# Designing a minibinder for a transferrin-binding protein-like solute binding protein from Planktomarina

Target sequence: KVLAVIVEKEAALVMAIEMTSAGQVDTTYSAIGPNTDPTAMPASGSAQYTGPVNAALQPSVIPSAQLSEFSGTGTFNVDFTANTVAGSMVYSQSSDPQFTPGSTILTVTLPSTSITKNTFETAAGTAQFNQIPKHGTSFGPMRIEGDFFGETGGTLAGVFDGAGADSSGNAAYLHGGFVTKK

Starting binder: MRKPSADKYKNNPEALVQLIIDLGNTSDDEVIEVYRQYKNGEITKDEIQAALFEILYDLVKSQ

A model of the two together, with the target as the first chain:
């Protein structure tokens, strides 16, 4: 089941939830759109991309009713001269009533990462809950990847995921995505 | 331990066609024609991805 499609300029972030045959919730994030041709990427300069971000905390324990969804704003700074990107995704809203809306709940950070042609990927992202989930969930590094979309890279969108554990050692997963424009 | 699903829609024209059909209500002809063109080699993968995004964009904005 598709829960949300967020469109920005030249890309969309798609969130889908499915229940597996075993009754487990399976969430996916996808960034889709017309990818910028690698040869059409800006050769120099810099730009700031901002836009909506969404994420889900997927606990190890069934049932699916424990899924927490978050939304907020992402800001990414791209240096086309240096071919680097860095930024953050700040989540201040949640479907889960344990969290206080309007104040930072979760920050996902993209460290300075090299852009290869029209994409980037790192395994060194971080996630920090400023409001700690009831189960005390913690996460290791986030894998973050992104693509540039549009004729000259006017939209930057992508996804992230990372594995973690609750306070009892049960597996948990945090994943999400961003769709931003300059 | 449960691993998240792979990116279902990225670079997957068939999945994206189905998404648009599932989200739409009655106007599937454009999507089906664009997909036919892709399967017949009349347009490239990049071309169908751009076309499908435009259809998706219009569908989302109309709601």
């Amino acid at each position: 089941k598709v829960l949300a499609v967020i469109v920005e300029k030249e890309a969309a972030l798609v969130m889908a939830i499915e229940m597996t045959s075993a009754g487990q919730v399976d969430t996916t994030y996808s960034a889709i759109g017309p990818n910028t041709d690698p040869t059409a990427m800006p050769a120099s300069g810099s730009a700031q991309y901002t836009g909506p971000v969404n994420a889900a905390l997927q606990p190890s324990v069934i049932p699916s009713a424990q899924l927490s969804e978050f939304s907020g704003t992402g800001t990414f700074n791209v240096d086309f001269t240096a071919n680097t990107v860095a930024g953050s995704m700040v989540y201040s809203q949640s479907s889960d009533p344990q969290f206080t809306p309007g104040s930072t709940i979760l920050t996902v950070t993209l460290p300075s990462t090299s852009i290869t042609k029209n994409t980037f990927e790192t395994a060194a992202g971080t996630a920090q809950f400023n409001q700690i989930p009831k189960h005390g969930t913690s996460f290791g590094p986030m894998r973050i990847e992104g693509d540039f979309f549009g004729e000259t890279g006017g939209t930057l969108a992508g996804v992230f995921d990372g594995a973690g554990a609750d306070s009892s050692g049960n597996a948990a997963y945090l994943h999400g995505g961003f769709v931003t424009k300059k | 331990m449960r691993k998240p699903s792979a990116d279902k829609y990225k670079n997957n024209p068939e999945a994206l066609v189905q998404l648009i059909i599932d989200l739409g209500n009655t106007s599937d002809d454009e999507v089906i024609e664009v997909y036919r063109q892709y399967k017949n080699g009349e347009i490239t993968k990049d071309e169908i991805q751009a076309a499908l995004f435009e259809i998706l964009y219009d569908l989302v904005k109309s709601q």

Every structure and binding outcome here comes from prediction, not measurement.

## Ala6→Thr and Tyr57→Leu

The binder's loop residue Ala6 grazes target Thr28, and its helix 3 residue Tyr57 rests against target Val7. Mutating both is computed to be neutral, so the starting design remains the current lead. Thr6 hydrogen-bonds to target Arg143 and meets Val159 and Asp161, while Leu57 still reaches Val7. Losses elsewhere, including binder Asp7's hold on target Ser30, may offset the gains.

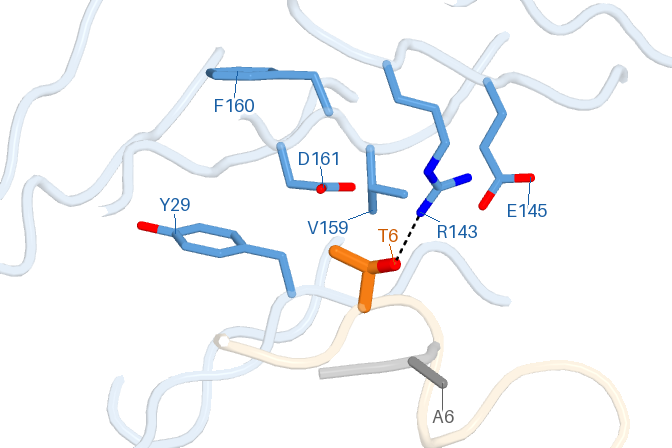
Ala6→Thr near target Arg143, Val159 and Asp161, with the old side chain gray, the new one orange and target residues blue. Each close-up shows one of several predicted models, with close polar atoms joined by dashes; the text follows the consensus of the predictions, so the two can differ.

## Tyr9→Phe and Phe53→Leu

Loop residue Tyr9 contacts target Val14 and Ser30; Phe53, in helix 3, covers target Glu10, Ala11, Ala12, Gly33 and Pro34. This candidate is computed to make little difference and is set aside. Phe9 keeps the backbone hydrogen bond to Ser30 and adds target Ala16, whereas the smaller Leu53 gives up Gly33 and Pro34. The changes may balance.

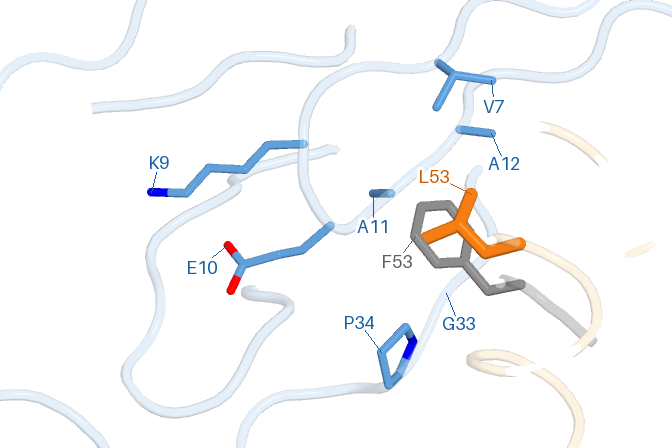
Phe53→Leu beside target Glu10, Ala11, Ala12, Gly33 and Pro34.

## Arg2→Pro and Pro4→Ser

In the binder's N-terminal loop, Arg2 forms a salt bridge with target Asp26, and Pro4 lies against target Tyr173 and His175. The computed effect is neutral, leaving the current lead unchanged. Pro2 takes over Tyr173 and Ser4 stays beside His175, suggesting that the salt bridge is dispensable.

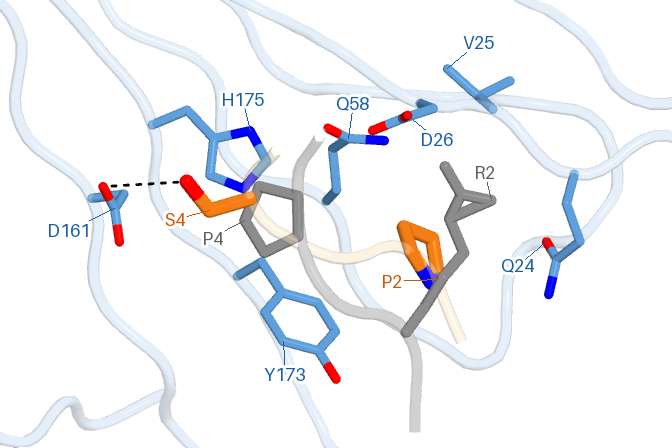
Arg2→Pro and Pro4→Ser near target Asp26, Tyr173 and His175.

## Asp7→Asn

Loop residue Asp7 hydrogen-bonds to target Ser30 but sits near the like-charged target Glu145. The mutation is computed to be favorable, and the candidate becomes the current lead. Asn7 hydrogen-bonds to Glu145 and the backbone of target Ala31, touches Val159, and pairs backbone to backbone with Tyr29. Replacing a carboxylate with an amide probably turns repulsion into attraction while barely altering size.

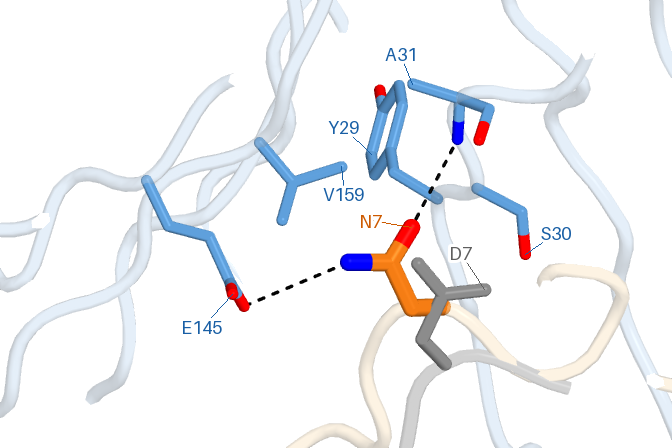
Asp7→Asn among target Tyr29, Ser30, Ala31, Glu145 and Val159.

## Ala6→Phe

In the current lead, Ala6 only brushes target Thr28, Tyr29, Val159 and Asp161. Phenylalanine here is computed to be favorable and is carried forward. Its ring spreads across target Arg143, Glu145, Val159, Phe160 and Asp161. Even charged side chains offer nonpolar stems, and a broad ring likely buries more of this strand surface than alanine or threonine can.

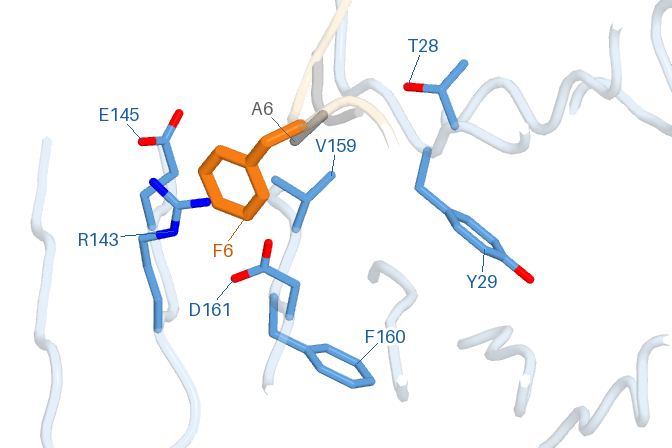
Ala6→Phe with target Arg143, Glu145, Val159, Phe160 and Asp161.

## Phe53→Tyr

Binder Phe53 lies over target Glu10 to Ala12, Gly33 and Pro34. Adding a hydroxyl is computed to be unfavorable, so phenylalanine stays. Tyr53 trades that patch for target Ile32, and binder Asn7 and Lys8 lose hydrogen bonds involving the backbone. The site, which accepted leucine in an earlier pair, may not accommodate a longer, polar tip.

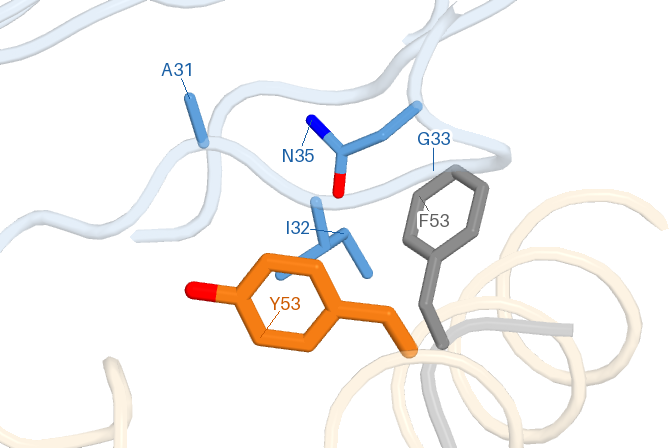
Phe53→Tyr near target Ala31, Ile32, Gly33 and Asn35.

## Leu16→Tyr

Leu16, in helix 1, leans on target Ile32. This candidate is computed to be unfavorable and is dropped. Tyr16 touches the same residue, so the contacts do not explain the decline.

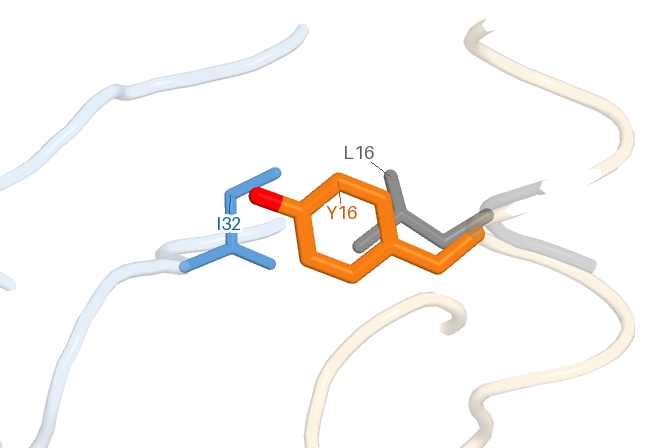
Leu16→Tyr beside target Ile32.

## Leu23→Arg and Gln49→Met

Leu23, in helix 1, touches target Val2, while Gln49, in helix 3, has no lasting target contact. Together the mutations are computed to be favorable, and both enter the current lead. Arg23 lies against target Leu3, and Met49 reaches target Ile32. Binder Asp22 gains a salt bridge with target Lys1, and binder Leu19 shifts from Val2 to Leu3 and Ala16. Added nonpolar contact and charge pairing plausibly help, but neither mutation can be credited alone.

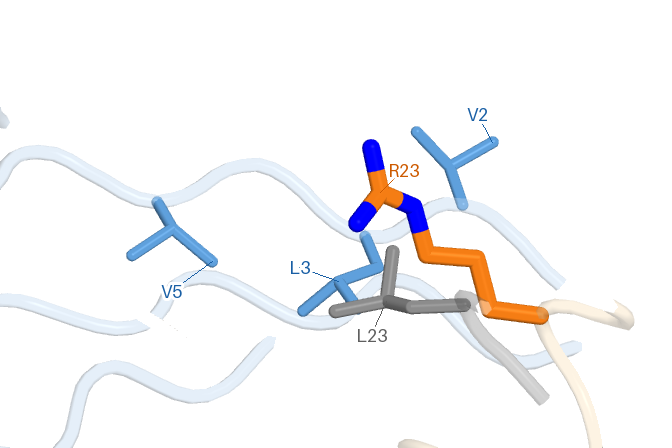
Leu23→Arg near target Val2, Leu3 and Val5.

## Lys8→Glu

Loop residue Lys8 makes a salt bridge with target Glu18 and a backbone hydrogen bond to target Ser30. Reversing its charge is computed to be strongly unfavorable, and lysine is retained. No reliable binding arrangement emerges, probably because attraction to Glu18 becomes repulsion.

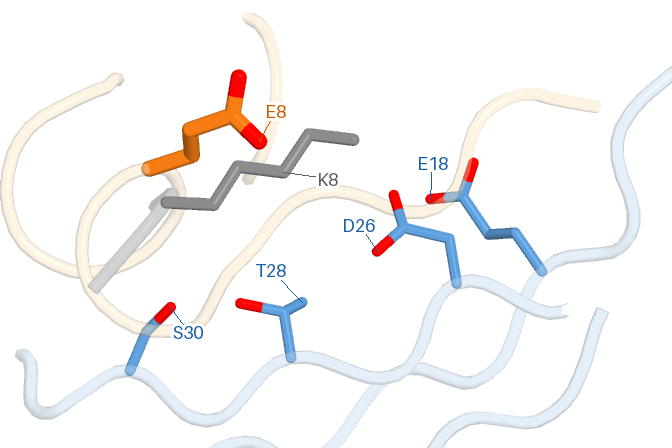
Lys8→Glu overlaid on the current lead's pose, near target Glu18, Asp26, Thr28 and Ser30.

## Met1→Leu

The binder's terminal Met1 spans target Gln58 to Ser60 and Ala171 to Tyr173. Leucine is computed to be neutral and is not adopted. It exchanges Pro59 and Ser60 for target Ile62 and keeps the rest, apparently an even trade between similar hydrophobic side chains.

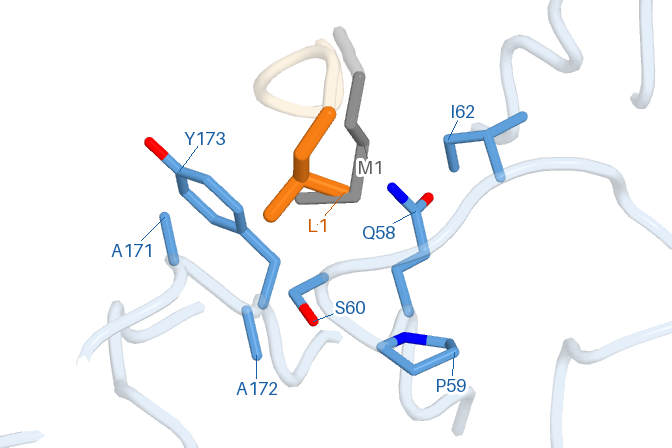
Met1→Leu among target Gln58, Ile62, Ala171, Ala172 and Tyr173.

## Lys10→Arg

Loop residue Lys10 pairs with target Asp147. The computed outcome is essentially unchanged, so the current lead stands. Arg10 forms the same salt bridge, suggesting that either positive side chain serves.

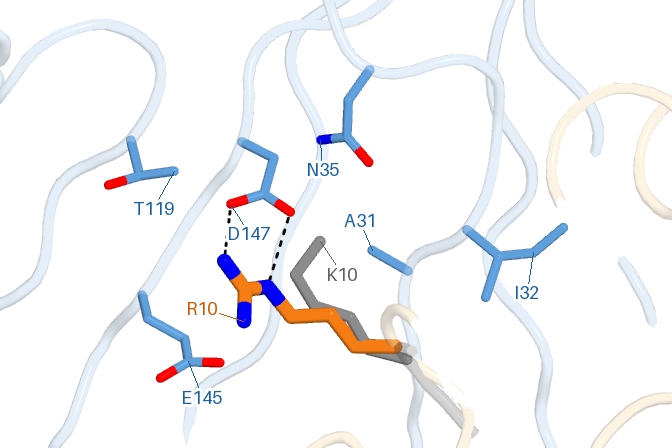
Lys10→Arg near target Glu145 and Asp147.

## Asn7→Ile

Binder Asn7 hydrogen-bonds with target Tyr29, Ala31 and Glu145 and touches Val159. Isoleucine is computed to be highly unfavorable and is rejected. The binder has no dependable predicted placement. Unlike asparagine or aspartate, isoleucine cannot hydrogen-bond through its side chain, and its branching may crowd the loop.

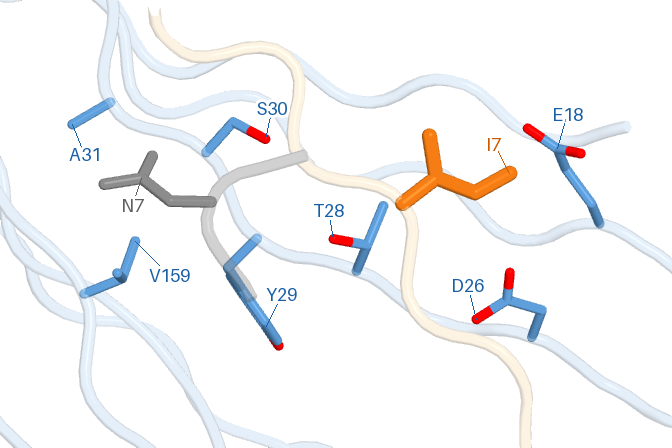
Asn7→Ile overlaid on the current lead's pose, near target Tyr29, Ser30, Ala31 and Val159.

## Arg2→Tyr and Phe53→Gly

Binder Arg2 now touches target Asp26 and makes a backbone hydrogen bond to Gln58; binder Phe53 still covers the patch around target Ala11 and Pro34. The pair is computed to be very unfavorable and is discarded. Tyr2 hydrogen-bonds to Asp26, but Gly53 merely skims target Ile32. Removing the ring, and placing flexible glycine in a helix, is the likelier cause, though neither mutation is tested alone.

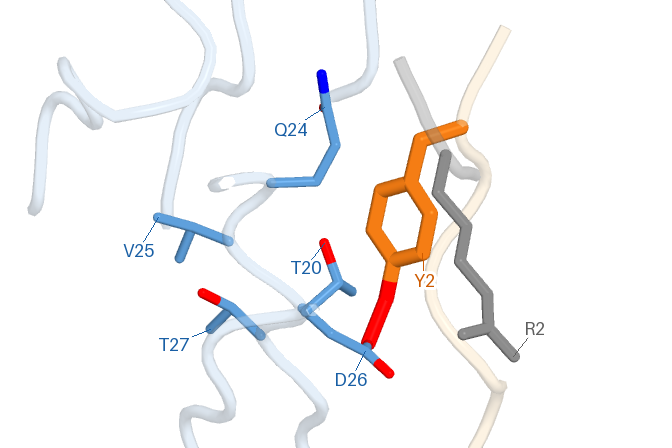
Arg2→Tyr near target Gln24, Val25, Asp26 and Thr27.

## Pro4→Ser and Lys10→Thr

Binder Pro4 sits against target Gln58, Tyr173 and His175, and binder Lys10 bridges to target Asp147. Computed binding changes in a sharply unfavorable direction, so the current lead is kept. Ser4 hydrogen-bonds to His175 and Thr10 to the backbone of target Ala31, but the salt bridge disappears and the binder shifts. Since Ser4 was tolerated in an earlier pair, the lost charge is the stronger suspect, though unproven.

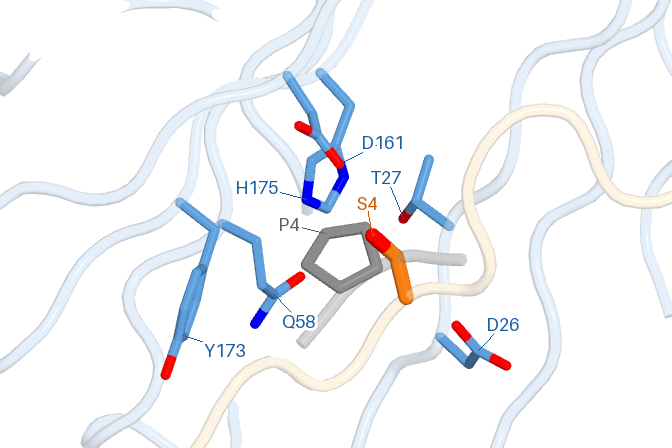
Pro4→Ser near target Gln58, Tyr173 and His175.

## Met1→Phe

Binder Met1 contacts target Gln58 to Ser60 and Ala171 to Tyr173. This candidate is computed to be neutral, and methionine remains. Phe1 keeps Gln58 and Pro59 but swaps the others for target Val25 and Leu67. The terminus seems able to find comparable surfaces for different hydrophobic groups.

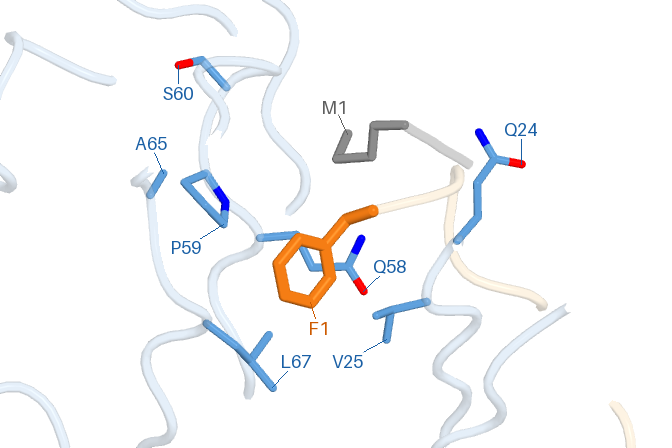
Met1→Phe among target Val25, Gln58, Pro59 and Leu67.

## The resulting design and what the target favors

The best design carries Ala6→Phe, Asp7→Asn, Leu23→Arg and Gln49→Met. It is computed to be far more favorable than the start, with a confidently predicted interface.

Final binder: MRKPSFNKYKNNPEALVQLIIDRGNTSDDEVIEVYRQYKNGEITKDEIMAALFEILYDLVKSQ

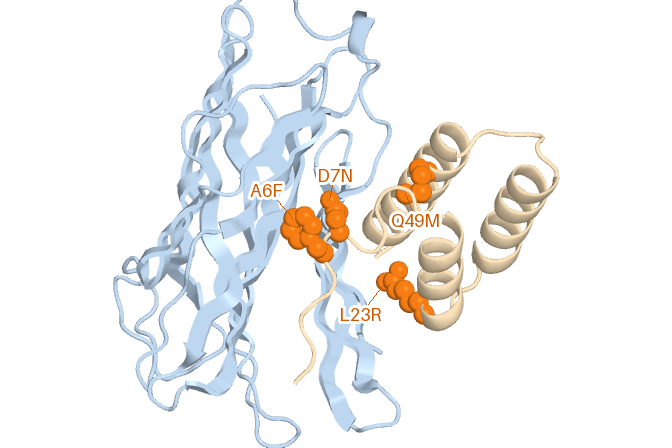
The whole final complex, with the target pale blue, the binder pale orange and side chains that differ from the start as orange spheres.

The predictions favor a binder loop running along the target strand at Tyr29 to Ala31. Binder position 6 suits an aromatic ring over target Val159 and its neighbors, and position 7 a small, neutral hydrogen-bond donor facing target Glu145. Positive charges at positions 8 and 10 complement target Glu18 and Asp147. Position 1 accepts varied hydrophobic residues.

In the helices, the predictions favor leucine at 16 against target Ile32, a nonpolar side chain such as phenylalanine at 53 over target Ala11 and Ala12, and Arg23 with Met49 as a pair. They argue against acids at 7 or 8, isoleucine at 7, and tyrosine at 16 or 53. With less certainty, they also discourage stripping the side chain from 53 or the charge from 10.